User: The target is a DUF3168 domain-containing protein from the Rhizobium/Agrobacterium group, and the binder is a nanobody. What chemical problem does the site pose?

Target sequence: MSAQVDYHKALYALMTGNAALMSLIDGVHDRVPEKPFKTKNAYVSFGSAVVVDDGADCIVSDIHTRQIDVWSRKVGSIECGRIVDAVKKAVHDKDITLDDGQTVHALVDLSRIILDADGLTWHGILQVTASIEDIG

Starting nanobody: QVQLVESGGGLVQAGGSLRLSCAASGIDFRVKKMAWYRQDPGKQRALVARINPFGRIKYDDSVKGRFTISRDNAKNTVHLQMNSLKPEDTAVYYCNAETALGYESYWGQGTQVTVSS

Co-folded model of the target and the binder:
Amino acid sequence: MSAQVDYHKALYALMTGNAALMSLIDGVHDRVPEKPFKTKNAYVSFGSAVVVDDGADCIVSDIHTRQIDVWSRKVGSIECGRIVDAVKKAVHDKDITLDDGQTVHALVDLSRIILDADGLTWHGILQVTASIEDIG
Amino acid sequence: QVQLVESGGGLVQAGGSLRLSCAASGIDFRVKKMAWYRQDPGKQRALVARINPFGRIKYDDSVKGRFTISRDNAKNTVHLQMNSLKPEDTAVYYCNAETALGYESYWGQGTQVTVSS
Repeated sequence: MSAQVDYHKALYALMTGNAALMSLIDGVHDRVPEKPFKTKNAYVSFGSAVVVDDGADCIVSDIHTRQIDVWSRKVGSIECGRIVDAVKKAVHDKDITLDDGQTVHALVDLSRIILDADGLTWHGILQVTASIEDIG
Repeated sequence: QVQLVESGGGLVQAGGSLRLSCAASGIDFRVKKMAWYRQDPGKQRALVARINPFGRIKYDDSVKGRFTISRDNAKNTVHLQMNSLKPEDTAVYYCNAETALGYESYWGQGTQVTVSS
């Protein structure tokens, strides 16, 4: 199983296993269903996955960055911010064991909140980055 | 407000050493990729050295073995130890901090390094 797929699975498991986060949202989705807003009026989905060569002189590794998207139709930006913070607490500064046994360290290096083009939905954006060795 | 403040530049004779420092404020320093760039008059900035949040380092070939980049996450500083300096190392050196994908990128004001023969 590719490192990119394993990393995705690990981030998914960190979020869905976090009770504080899950209490705030209707679900975490790889494929967003037709009606994702339910009683909590918020959900999380996955965005882009970017893999770049680390370029380090002595180690063959790639930098994996996965976008996590928070979608909130709650009252305002503060409520979206609480969800973004809960996602960050679930995934930031975590050690993750991949299926090949490699342990990688995940860091959130970007988080921000914008009002979506529809004027109704607050959009939280997190980018979660890890260095993953190319074992081989 | 993000600030990157470089120090440690100056005039030095060929074969000498300088230590550049960059103090960062207003960012989450430990998650940023930190770098030193140089700029010659009329040219684009060129990478000298970078160190990412995971401790991985890249040097330009012209400085390998002479320059050492390091970071101190407790003090929010990045350093460039410049040894065996040559006249061709003369340039303005800039500190850079950015996210892995470059969506946020911040620059210092630059510090002049001048190496005389």

Reply: The site combines hydrophobic and small polar side chains on β-strands with several aspartates, including a pair in a neighboring loop. A binder has to cover the nonpolar surface while supplying partners for the polar groups it takes out of water. All structures and outcomes here come from computational prediction, with no laboratory measurement. Numbering is sequential along each chain, without an antibody scheme.

User: What happens when the nanobody takes R30L and L101H?

Reply: Predicted binding is weaker than for the start. In CDR1, R30L trades a salt bridge with target D93 for nonpolar contact with target L107. In CDR3, L101 lies against target V50 and T65, whereas histidine only hydrogen-bonds to T65. Binder A100 also loses its backbone hydrogen bond to target D109. Either mutation could be responsible.

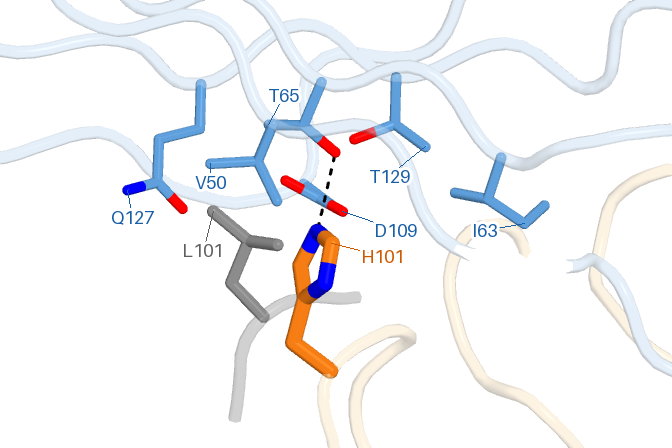
L101H near target V50 and T65, with the old side chain gray, the new one orange and target residues blue. Only one of the repeated predictions is pictured each time, with dashes for its possible hydrogen bonds; the description keeps to bonds found in a majority of the models.

User: And Y59F with L101F?

Reply: This variant ranks far lower. F59 in CDR2 makes a backbone hydrogen bond to target D57, which tyrosine only grazes. F101 keeps target V50 and T65 and reaches V52 and I63, while binder A100 leaves target T129. The ring may crowd its neighbor, but the contacts do not clearly explain so large a drop.

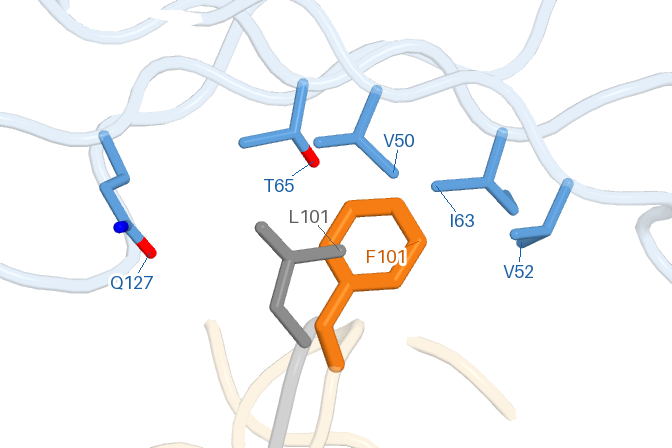
L101F with target V50, V52, I63 and T65.

User: What about I57L alone?

Reply: The rank is essentially unchanged, so the start remains the incumbent. This CDR2 residue goes from brushing target A56 and D57 to a backbone-to-backbone hydrogen bond with D57, an interaction that needs no particular side chain.

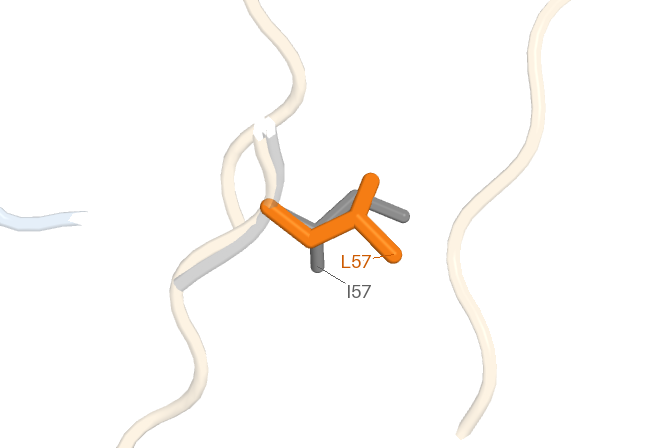
I57L, with no target residue near enough to draw.

User: How do P53M and F54V fare together?

Reply: The variant is expected to be a weaker binder. F54 in CDR2 spreads across target I63, L107, T129, A130 and S131; valine retains only I63. M53 also meets I63, where proline just skims target L107. The methionine probably cannot replace the surface that the ring covers.

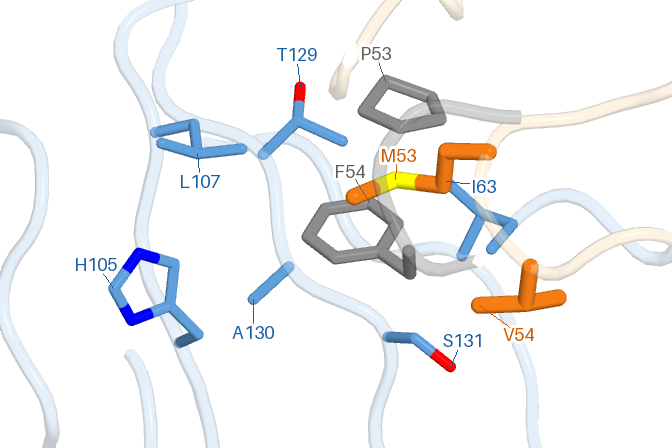
F54V and P53M near target I63, L107 and T129.

User: Suppose L101F is paired with E104I.

Reply: That is computed to be highly unfavorable. The incumbent sets L101 against target V50 and T65, and E104, also in CDR3, against target L110. The variant cannot be placed reliably, so its contacts are unknown. Both variants with F101 fall sharply, which casts suspicion on the ring without isolating it.

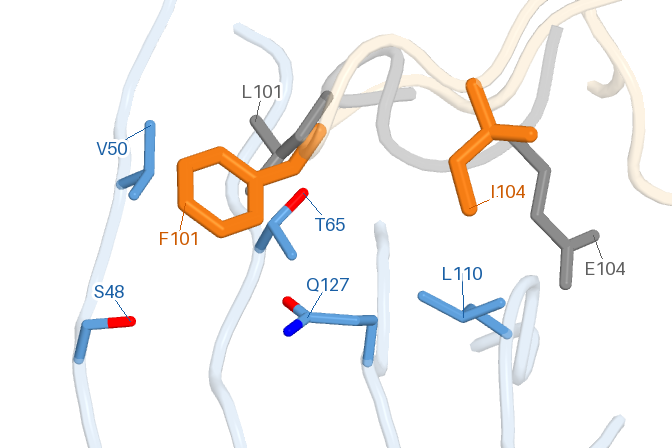
L101F and E104I with target V50, T65 and L110.

User: What does K32S do?

Reply: Predicted binding is much weaker. K32 in CDR1 hydrogen-bonds to the backbone of target D109, while serine makes no lasting contact. Binder T99 and A100 lose their hold on D109 too. The long lysine seems both to reach the target strand and to help seat CDR3 against it.

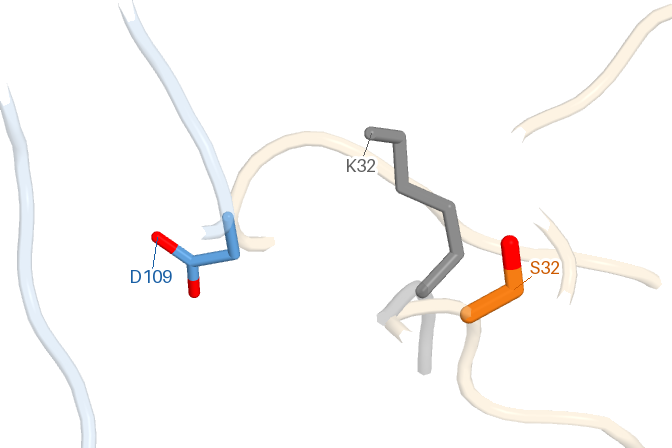
K32S beside target D109.

User: How about F54L with L101F?

Reply: It is far inferior by the score, and no trustworthy pose emerges. The mutations shrink the side chain over target I63, L107 and T129 and enlarge the one over target V50 and T65. Both remain hydrophobic, so shape probably matters in at least one of these places.

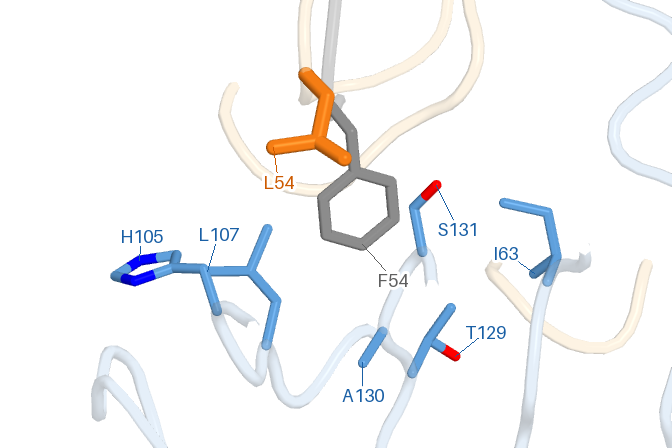
F54L near target I63, L107 and T129, with the variant overlaid on the earlier design's pose.

User: And V31M plus A100V?

Reply: The pair ranks much lower, with no dependable binding geometry. In the incumbent, V31 in CDR1 rests on target L107 and D109, and A100 touches target T129 while its backbone bonds to D109. Larger side chains may not fit this close to the strands.

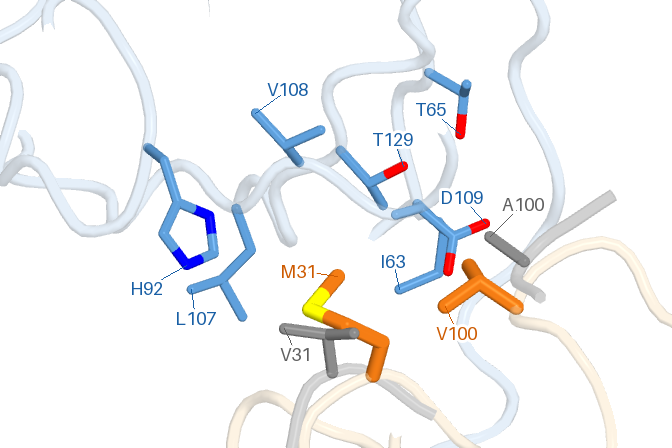
V31M and A100V with target L107, D109 and T129.

User: What comes of R30L with F54A?

Reply: A far weaker binder is expected, and its placement is uncertain. Leucine cannot form the salt bridge to target D93, and alanine removes the ring from the patch around target L107. The earlier R30L variant keeps a pose, so I suspect the missing ring more.

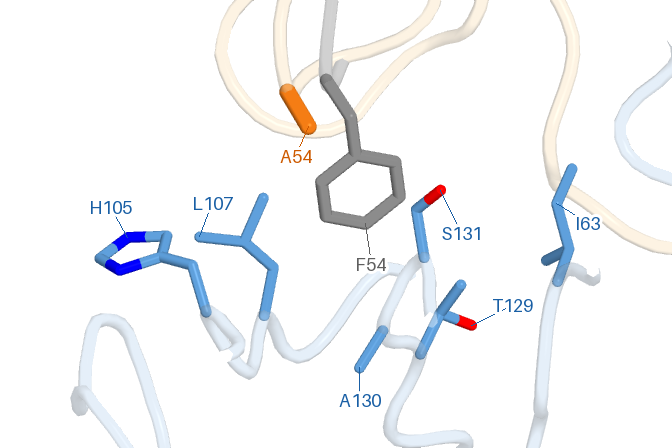
F54A near target I63, L107 and T129.

User: What about R56N and T99N?

Reply: Predicted binding is stronger, and this variant becomes the incumbent. R56 in CDR2 forms salt bridges with target D54 and E133. Asparagine instead rests against target I59 and hydrogen-bonds to S61 and S131, so a short amide may suit these small hydroxyl-bearing residues. N99 touches target D109 as threonine does. The contacts change mostly at binder position 56, but the credit belongs to the pair.

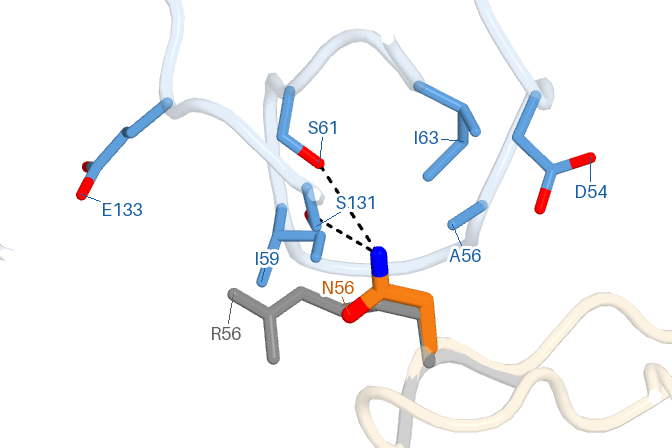
R56N with target D54, I59, S61, S131 and E133.

User: On that background, how do I57T and S105D do?

Reply: They rank lower. T57 preserves the backbone bond that I57 now makes to target D57, and binder position 105 in CDR3 has no stable target contact before or after. The contacts offer no explanation, though added negative charge may be unwelcome near an acidic site.

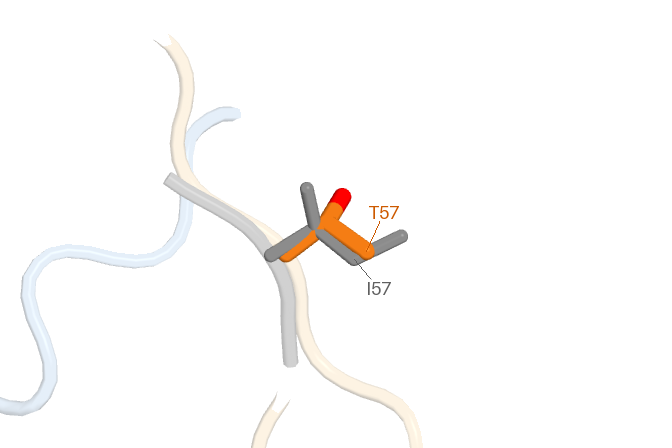
I57T, with no target residue within drawing range.

User: What is the effect of F54W?

Reply: It is computed to be favorable and is carried forward. Tryptophan keeps the contacts with target I63, L107, T129, A130 and S131 and adds a hydrogen bond to the backbone of target H105. Its indole offers a broad face and an NH donor, which phenylalanine lacks. Binder K58 also gains a salt bridge with target D57.

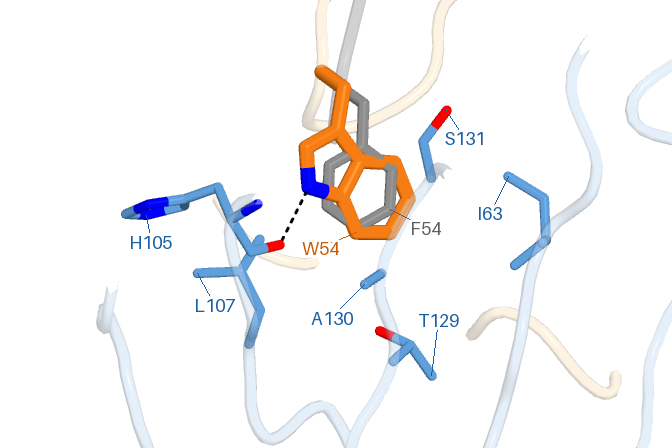
F54W with target I63, H105, L107 and T129.

User: And N56H together with Y103E?

Reply: This variant is superior by the score and takes over as the incumbent. N56 at this stage hydrogen-bonds to target D54 and S131 and touches I59. Histidine gives up S131 but keeps the others and lays its ring against D54. Binder position 103 in CDR3 only skims the target with either side chain, while binder K32 recovers its lapsed bond to the target D109 backbone. Closer loop packing may help, though neither mutation is tested alone.

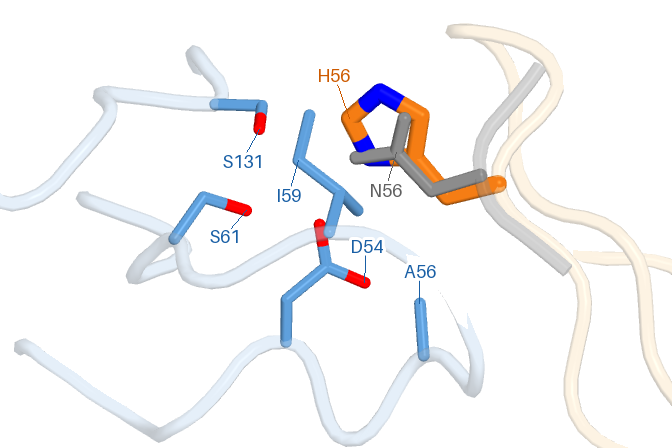
N56H with target D54, I59 and S131.

User: What do V31I and L101I give?

Reply: Much weaker predicted binding. I31 still meets target L107 and D109, but I101 only brushes target V50 and T65, where leucine sits firmly. Binder K32 and R50 lose their bonds to the target backbone, and E104 leaves target L110. Isoleucine branches nearer the backbone than leucine, which may spoil the fit, though the extra bulk of I31 could also contribute.

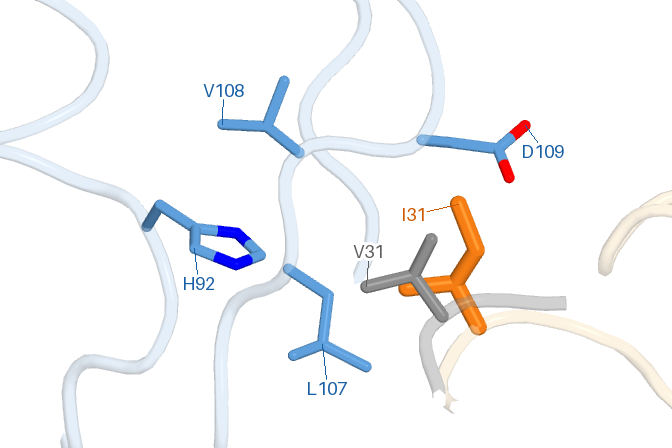
V31I beside target L107 and D109.

User: What if W54F restores the phenylalanine?

Reply: The variant ranks lower. The ring covers the same target residues but loses the bond to the target H105 backbone. New hydrogen bonds from binder R30 to target H92 and binder N99 to target Q127 do not compensate. This supports a role for the indole's donor.

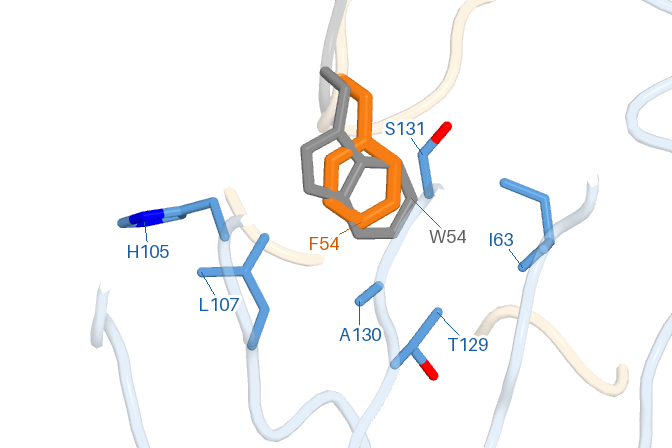
W54F with target H105, L107 and T129.

User: How about N52D and A100I?

Reply: The combination is computed to be strongly unfavorable. N52 in CDR2 hydrogen-bonds to target D54, whereas aspartate puts like charges side by side. I100 keeps its backbone bond to target D109 and adds contact with target I63, but binder K32 loses its bond to D109. Repulsion is a plausible cause, and crowding may add to it.

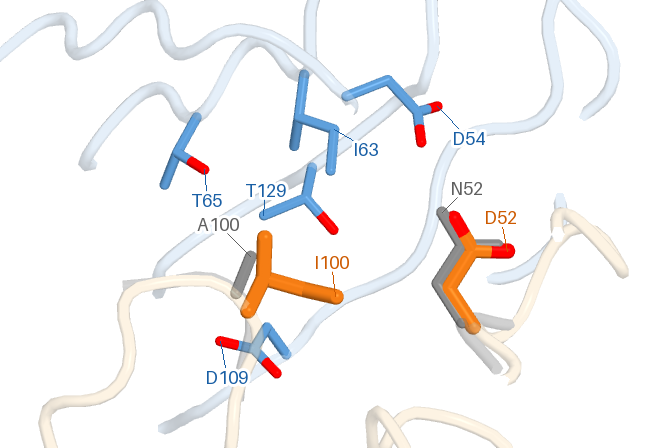
A100I and N52D with target D54, I63, D109 and T129.

User: And W54F combined with N99R?

Reply: Predicted binding is about level, so the incumbent stays. The bond to target H105 goes again, as do those from binder K32 and A100 to target D109. However, where N99 only touches D109, arginine forms a salt bridge with it, lies against target L110 and hydrogen-bonds to target Q127. Since W54F alone ranks lower, N99R appears to offset the loss.

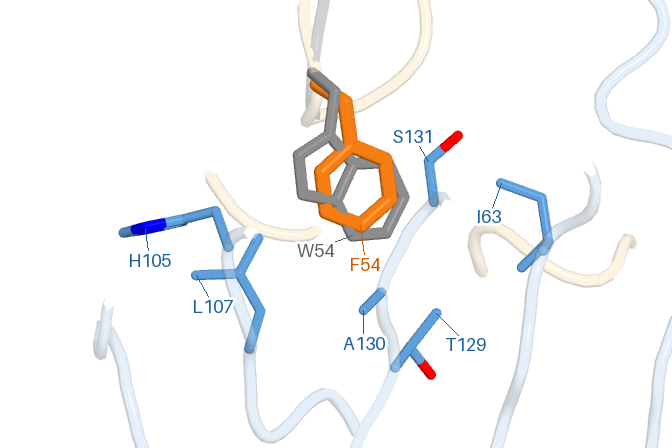
W54F near target I63, H105 and L107.

User: What about R30G with I57L?

Reply: The rank hardly moves, and neither mutation is kept. Glycine gives up the salt bridge to target D93 and only grazes L107, while L57 keeps the backbone bond to target D57. With I57L neutral earlier, the salt bridge looks dispensable here.

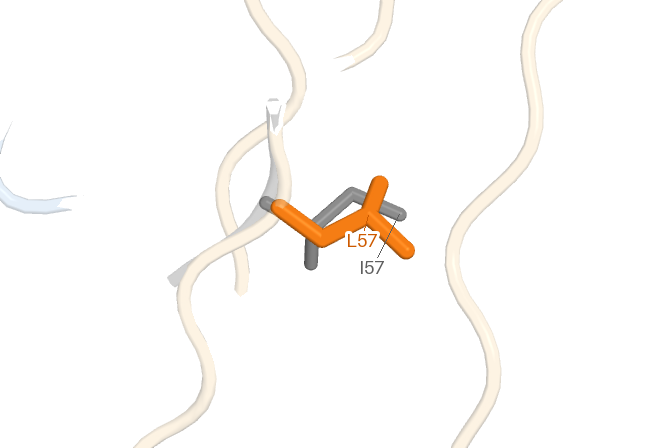
I57L, with no target residue close enough to show.

User: Which design is best overall, and what does this target want?

Reply: The best carries F54W, R56H, T99N and Y103E. It ranks far above the start, and its interface is predicted with confidence.

Final nanobody: QVQLVESGGGLVQAGGSLRLSCAASGIDFRVKKMAWYRQDPGKQRALVARINPWGHIKYDDSVKGRFTISRDNAKNTVHLQMNSLKPEDTAVYYCNAENALGEESYWGQGTQVTVSS

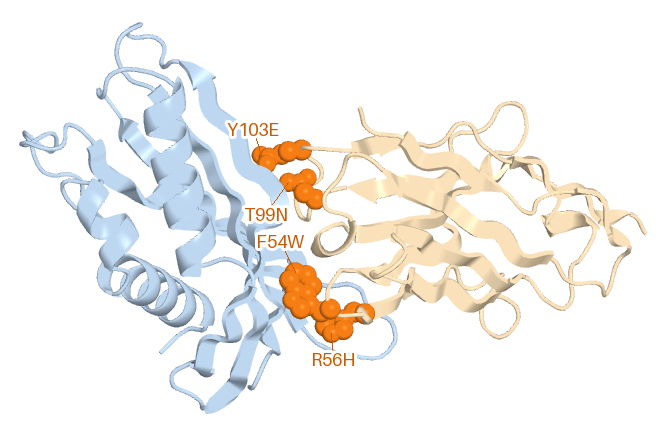
The final complex, with the target pale blue, the binder pale orange and side chains that differ from the start as orange spheres.

The predictions favor a large aromatic at binder position 54, covering the strands around target I63, L107 and T129. Tryptophan does best, probably because it also bonds to the target H105 backbone. They favor keeping leucine at binder 101 over target V50 and T65, and compact V31 and A100 with long K32 around target D109, although of these only K32 is changed in isolation. Binder 99 accepts asparagine, and arginine shows promise there.

Along the target's acidic loop, the favored design offers N52, H56 and R50 as hydrogen-bond partners for target D54, and K58 and framework K64 as counter-charges for target D57. Binder positions 30 and 57 allow some substitution. The predictions argue against shrinking binder 54 or 32, and, less directly, against reshaping 101, enlarging 31 or 100, or placing a carboxylate beside target D54.